# Varying a nanobody against the ribosomal processing cysteine protease Prp

Target, Prp from Erysipelotrichia: MIKVTCEVKNSQIASLEIKGHAQSAEPGQDLVCSAVSAVTFGGLNALRNTQQNLNVEVQEGYVLITRSGEVESADEVVLTTILTQLETIARDYPKYVKILQKGKLKQ

Starting nanobody, numbered sequentially along the chain: QVQLVETGGGLVQPGGSLRLSCTASGFTVGIHVMTWYRQAPGKQRELVAVILGRRNNTNYTDSVRGRFTISRDNTKNMVYLQMNSLKPEDTAVYYCNVDGRSSWGQGTQVTVSS

Predicted complex (target, then binder):
Amino acid sequence: MIKVTCEVKNSQIASLEIKGHAQSAEPGQDLVCSAVSAVTFGGLNALRNTQQNLNVEVQEGYVLITRSGEVESADEVVLTTILTQLETIARDYPKYVKILQKGKLKQ
Amino acid sequence: QVQLVETGGGLVQPGGSLRLSCTASGFTVGIHVMTWYRQAPGKQRELVAVILGRRNNTNYTDSVRGRFTISRDNTKNMVYLQMNSLKPEDTAVYYCNVDGRSSWGQGTQVTVSS
């Protein structure tokens, strides 16, 4: 089970935690783990500034992105894109991916 | 086949410096999240440094911030860890890793001792 936890404060992503995506797994789960990994690491590689108001922790099968202040608008788009793509995967594969969101993004 | 080979470890006195190298084959380091981890005897493997993005964004665990520098050379497909002001607590086997995958190389031993 891949678990995604998103915390939203002031209509902005305050943290995004992704875990369980590095598993060697049964058919179907391998595909979903690969998709989650591609979305997650592709997004991390698109971030422009992770040294001031974004902190990125990467461990085996675990990623945590936390915000401590205002970030560049491009990085806001990257964060919401990661979440949107993970939501898309979770809707198609609810057996393998669960998303928990605390707080509401602006509509 | 993806392979990562760590080199550059050794024995050094407290306050000394070492430069670790990670040679990558089978993929391009410049488009991946590259990390250094370390594992001391009897302890869990811990994150040391991360380099990501086309702008070479970096992050460090607090215990090494200001002393260690992660960098990469995309023309040689290598990642480096420059370790300065070394302390006995830095003694460990150091590993590089790509995208948080569960496969690990043999690592390179760093020993900081009088």

All structures and changes in binding described here come from computation, with none measured in the lab.

## D99E

For the D99E variant, the predicted result is a gain in binding over the starting design. In the binder's CDR3, Asp99 rests against the target's Phe41. Glu99 keeps that contact and adds a hydrogen bond to the target's Asn45, probably because its extra methylene extends the carboxylate's reach. This variant becomes the template.

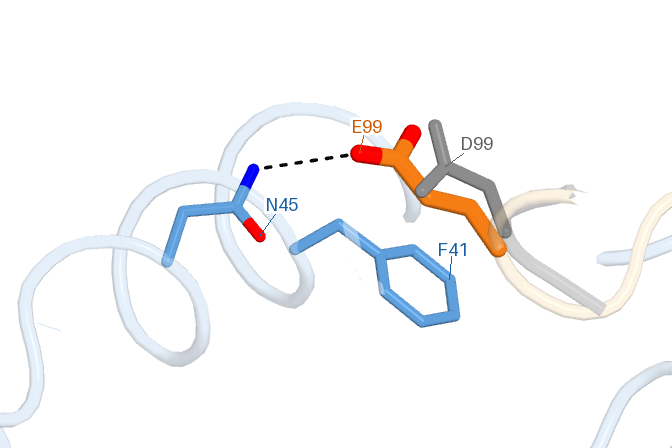
D99E beside the target's Phe41 and Asn45, with the old side chain gray, the new one orange and target residues blue. In every panel, a dashed line is a polar contact in that particular model; the discussion ignores those that don't recur across predictions.

## N57Y

Binding with N57Y is predicted to worsen. Asn57, in CDR2, hydrogen-bonds to the target's backbone at Arg48 and Thr50. The larger tyrosine bonds instead to the backbone of the target's Leu54 and Val56. These new contacts apparently cannot replace a small amide's fit against the loop, and Asn57 stays.

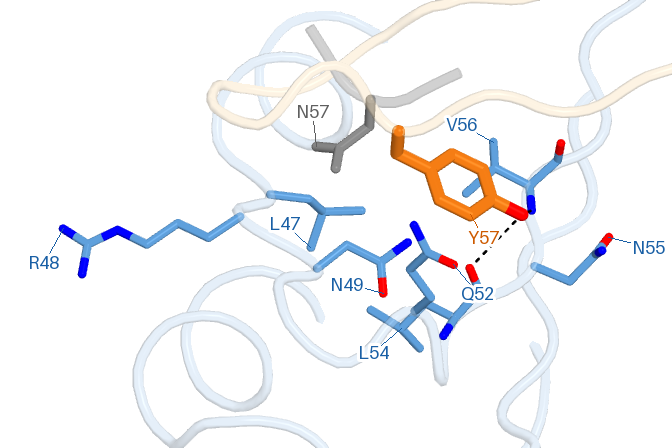
N57Y near the target's Arg48, Asn49, Leu54 and Val56.

## E99R

Engineered into the template, E99R loosens predicted binding. Arginine still lies against the target's Phe41 but makes no hydrogen bond to Asn45, and the binder's Val33 loses its backbone bond to that same residue. A long, positive side chain seems less suited here than glutamate.

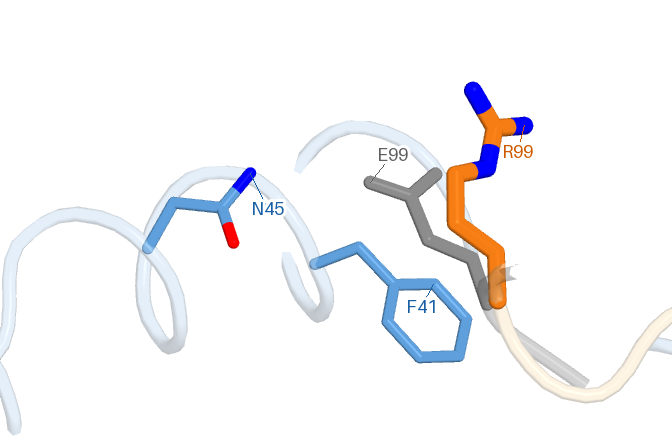
E99R with the target's Phe41 and Asn45.

## E99F

The E99F variant shows a large predicted loss relative to the template. A phenyl ring cannot reproduce glutamate's hydrogen bond to the target's Asn45. It might seem a natural partner for the target's Phe41, but the complex is modelled too uncertainly to say where it sits.

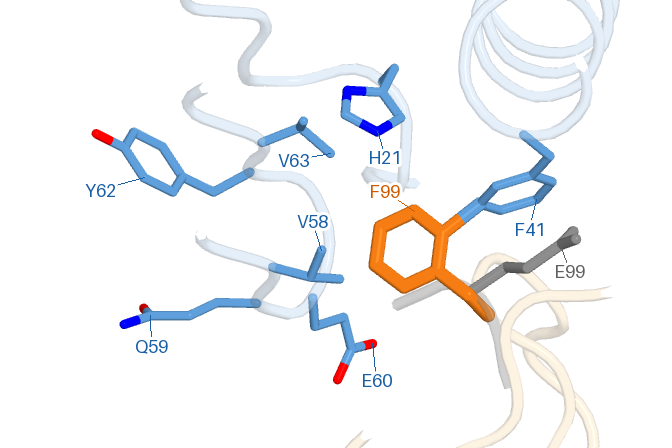
E99F among target residues including His21, Phe41 and Val58.

## V33R + N57Q

With V33R + N57Q, predicted binding worsens sharply, and no reliable arrangement emerges. In the template, CDR1's Val33 nestles against the target's Phe41, Leu44 and Val58. Arginine would bring bulk and charge to that hydrophobic patch, while glutamine would lengthen the CDR2 amide that bonds to the target's backbone. Either could be responsible.

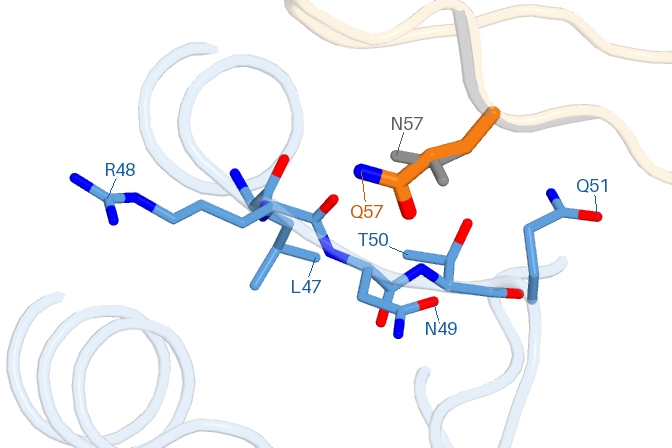
N57Q near the target's Arg48, Asn49 and Thr50, with the variant laid onto the earlier design's pose.

## T35F + N59G

Introducing T35F + N59G greatly loosens predicted binding. CDR1's Thr35 only grazes the target's Val58, and CDR2's Asn59 hydrogen-bonds to the target's Asn55. Phenylalanine may be too large for the gap, and glycine has no side chain to make the bond, but the variant's placement is too uncertain to confirm either idea.

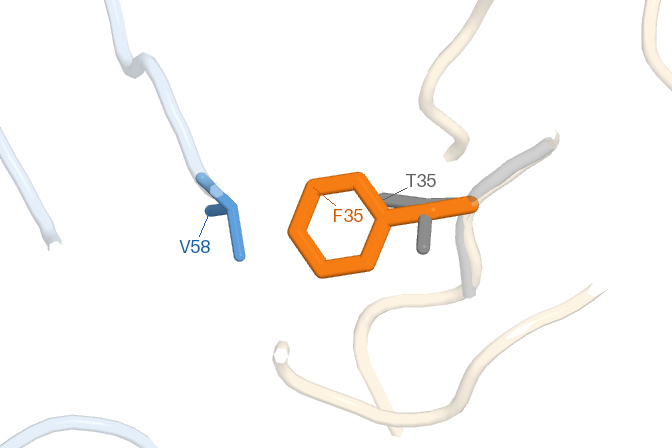
T35F beside the target's Val58, with the variant laid onto the earlier design's pose.

## H32Y + T58N

For H32Y + T58N, the prediction is weaker binding than the template's. His32 in CDR1 hydrogen-bonds to the target's Asn45, whereas Thr58 in CDR2 just brushes the target's Gln51. Tyrosine might disturb the histidine's bond, though without a dependable model of the complex the cause remains open.

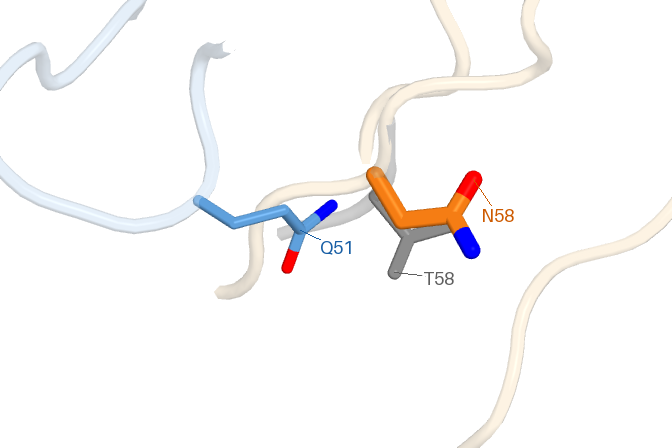
T58N next to the target's Gln51.

## E99I

Binding with E99I is expected to fall steeply. Isoleucine offers a hydrophobic surface for the target's Phe41 but nothing polar for Asn45. Its contacts cannot be modelled with confidence, yet the outcome echoes E99F and suggests that hydrophobicity alone is insufficient here.

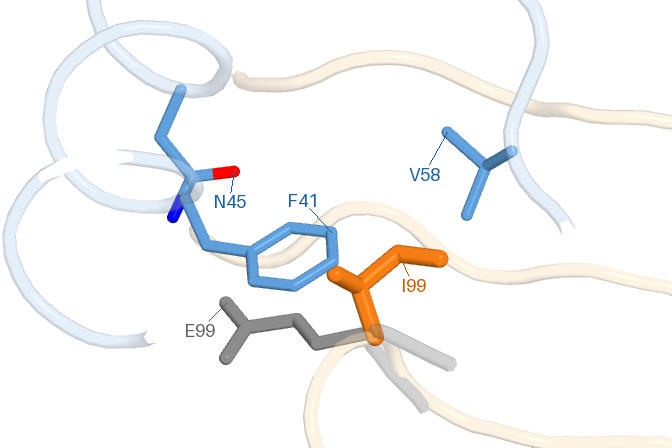
E99I near the target's Phe41, Asn45 and Val58, with the variant laid onto the earlier design's pose.

## N59G + E99T

Built into the template, N59G + E99T loosens predicted binding considerably and leaves the binder's position unresolved. Glycine removes the amide that bonds to the target's Asn55, and threonine, although polar, is probably too short to reach the target's Asn45. Their separate costs are unknown.

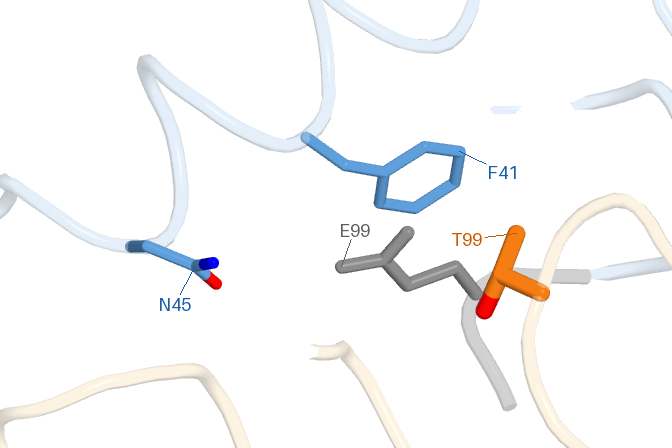
E99T with the target's Phe41 and Asn45.

## N59D + G100Y

The N59D + G100Y variant gives a large predicted loss, with no trustworthy structure to explain it. Aspartate replaces the amide facing the target's Asn55 with a charged group that cannot donate a hydrogen bond. Tyrosine adds a bulky ring in CDR3, where Gly100 makes a backbone-to-backbone bond with the target's Gly61.

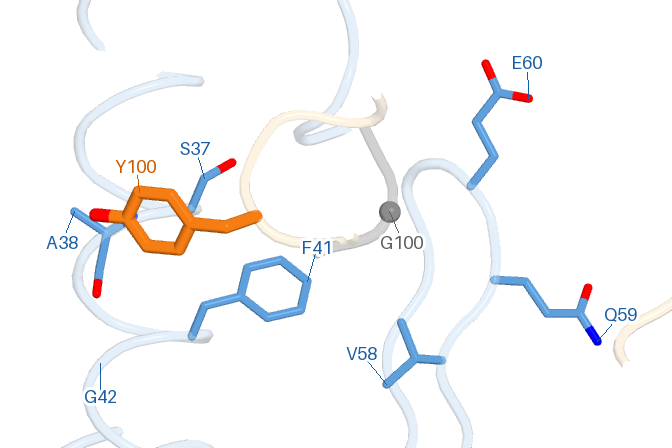
G100Y near the target's Ser37, Phe41 and Val58, with the variant laid onto the earlier design's pose.

## R55Y

Predicted binding with R55Y holds about level. CDR2's Arg55 forms a salt bridge with the target's Glu72 but also lies against the like-charged Arg48. Tyrosine gives up both the attraction and the repulsion, settling against the target's Ala46, Leu47 and Arg48.

Hydrogen bonds to the target's Asn45 also shuffle: the binder's Val33 and Glu99 lose theirs, while the backbones of Ile31 and Arg54 gain them. The trades seem to cancel, and the template keeps Arg55.

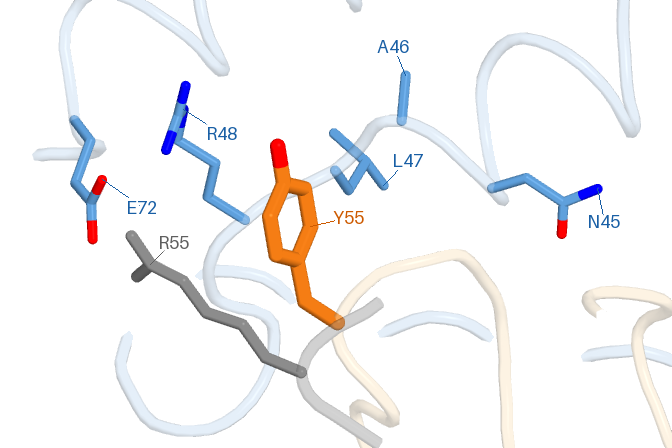
R55Y near the target's Ala46, Leu47, Arg48 and Glu72.

## L52F + G100D

Added to the template, L52F + G100D tightens predicted binding. In CDR2, Leu52 touches the target's Leu44, while the broader Phe52 spreads across the target's Leu47, Thr50 and Val56. In CDR3, Asp100 exchanges glycine's backbone bond to Gly61 for hydrogen bonds to the target's His21 and Ser37, and leans against Phe41.

Both fuller packing and a new polar anchor could contribute. The pair joins D99E in the template.

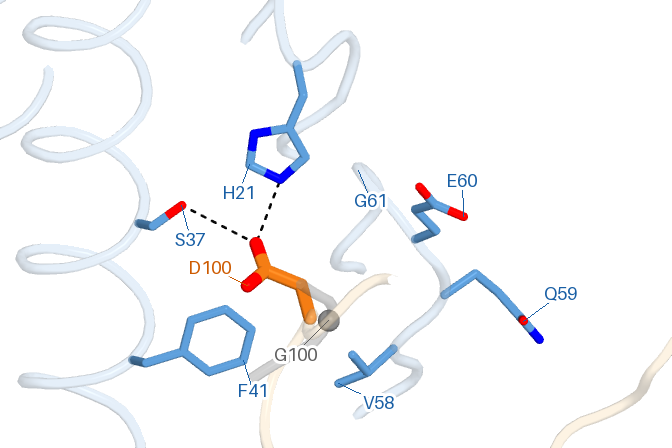
G100D with target residues including His21, Ser37, Phe41 and Gly61.

## G53E + R55Q

For G53E + R55Q, the predicted result is a heavy loss against the new template. CDR2's Gly53 skims the target's Leu44, Asn45 and Leu47, perhaps leaving no room for glutamate. Glutamine removes the positive charge beside the target's Arg48. The earlier tolerance of R55Y casts suspicion on G53E, but the substitutions are not separated and the modelled complex is unreliable.

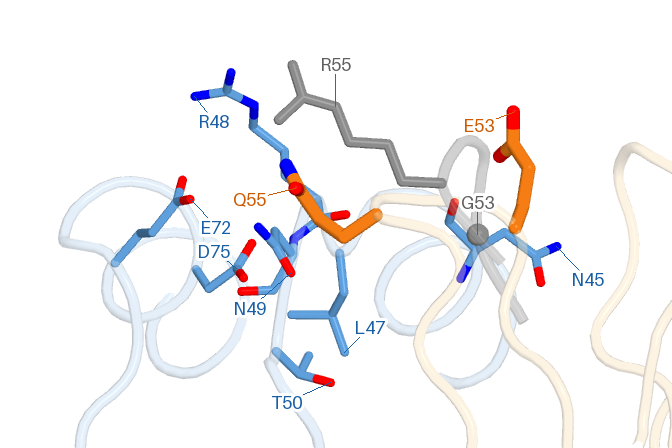
G53E + R55Q near the target's Asn45, Leu47 and Arg48, with the variant laid onto the earlier design's pose.

## I31S + R54P

Binding with I31S + R54P is predicted to improve. CDR1's Ile31 rests against the target's Asn45, whereas Ser31 hydrogen-bonds to it through the backbone, and the binder's His32 loses its own bond there. Pro54, like the arginine before it, makes only glancing contact, but may stiffen CDR2.

Farther away, the binder's framework residue Tyr37 shifts from the target's Val58 to Glu60, and framework Arg45 gains a salt bridge with Glu60. The benefit may therefore come from a reseating of the binder. Both substitutions are carried forward.

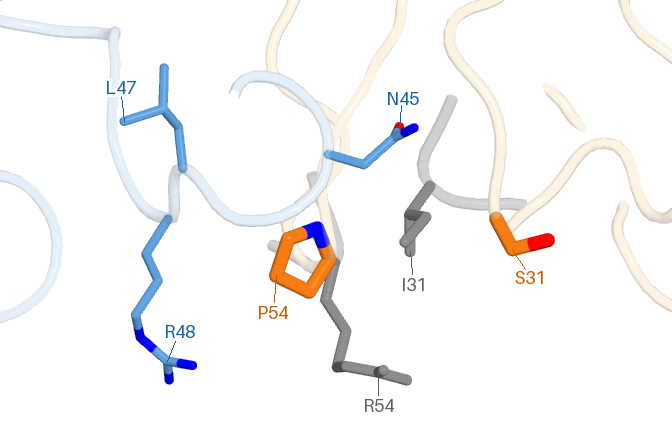
I31S + R54P with the target's Asn45, Leu47 and Arg48.

## V33I + D100A

Placed in the template, V33I + D100A loosens predicted binding. Ile33 retains valine's contacts with the target's Phe41, Leu44 and Asn45. Ala100 loses aspartate's hydrogen bond to the target's Ser37 and its contact with Phe41, lying against Val58 and Gln59 instead. The framework also releases the target's Glu60. The contacts point toward D100A, although isoleucine's extra bulk could matter too.

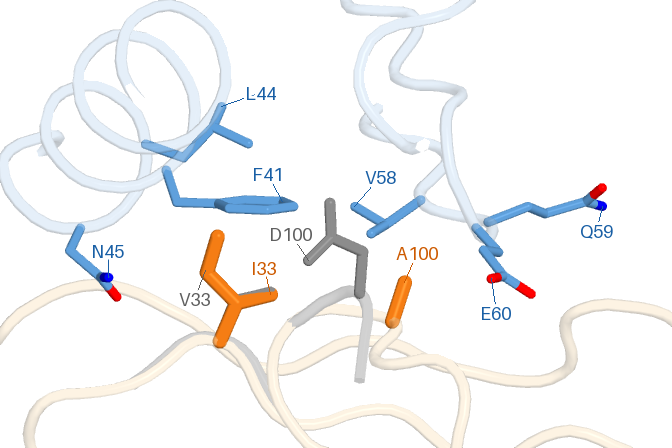
V33I + D100A near the target's Phe41, Leu44, Val58 and Gln59, with the old binder laid onto the new pose.

## F52L + D100A

The F52L + D100A variant shows a large predicted loss relative to the template. Here Phe52 covers the target's Leu44, Thr50 and Val56, but leucine reaches only Thr50. Ala100 again moves to the target's Val58 and Gln59, and the binder's Tyr37 leaves Glu60. The steeper drop than with V33I + D100A suggests that the aromatic ring matters, and the template is unchanged.

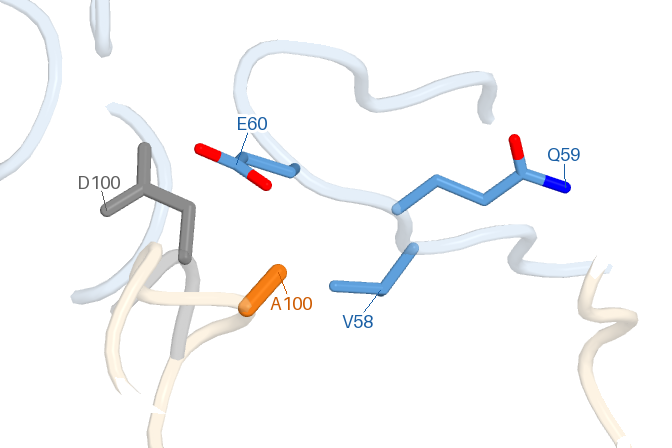
D100A by the target's Val58, Gln59 and Glu60, with the old binder laid onto the new pose.

## What Prp wants from a binder

The best design carries I31S + L52F + R54P + D99E + G100D. Its interface is modelled with confidence, and its predicted binding is far better than the starting nanobody's.

Final sequence: QVQLVETGGGLVQPGGSLRLSCTASGFTVGSHVMTWYRQAPGKQRELVAVIFGPRNNTNYTDSVRGRFTISRDNTKNMVYLQMNSLKPEDTAVYYCNVEDRSSWGQGTQVTVSS

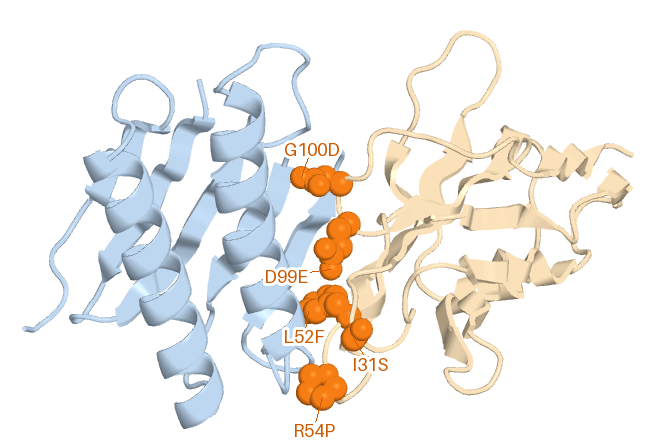
The final complex, with the target pale blue, the binder pale orange and side chains that differ from the start as orange spheres.

The predictions favor hydrophobic packing edged with polar contacts. A compact valine at binder position 33 meets the target's Phe41 and Leu44, while an aromatic ring at 52 covers Leu44, Thr50 and Val56. In CDR3, Glu99 and Asp100 both lie against the target's Phe41 and hydrogen-bond to Asn45 and Ser37, respectively. Glutamate has the clearest support, outperforming every alternative tried alone at 99.

In CDR2, the predictions favor keeping Asn57 for the target's loop backbone and Asn59 for its Asn55. Ser31 and Pro54 are favored as a pair, and position 55 tolerates tyrosine. The framework contributes too, with Tyr37, Arg45 and Trp104 meeting the target's Glu60, and the binder's Leu47 and Val50 meeting its Val58.

The predictions argue against arginine or hydrophobic residues at binder position 99 and tyrosine at 57. On the weaker evidence of paired substitutions, they also discourage much larger side chains at 33, 35 and 53, replacing Asn59, and alanine or tyrosine at 100.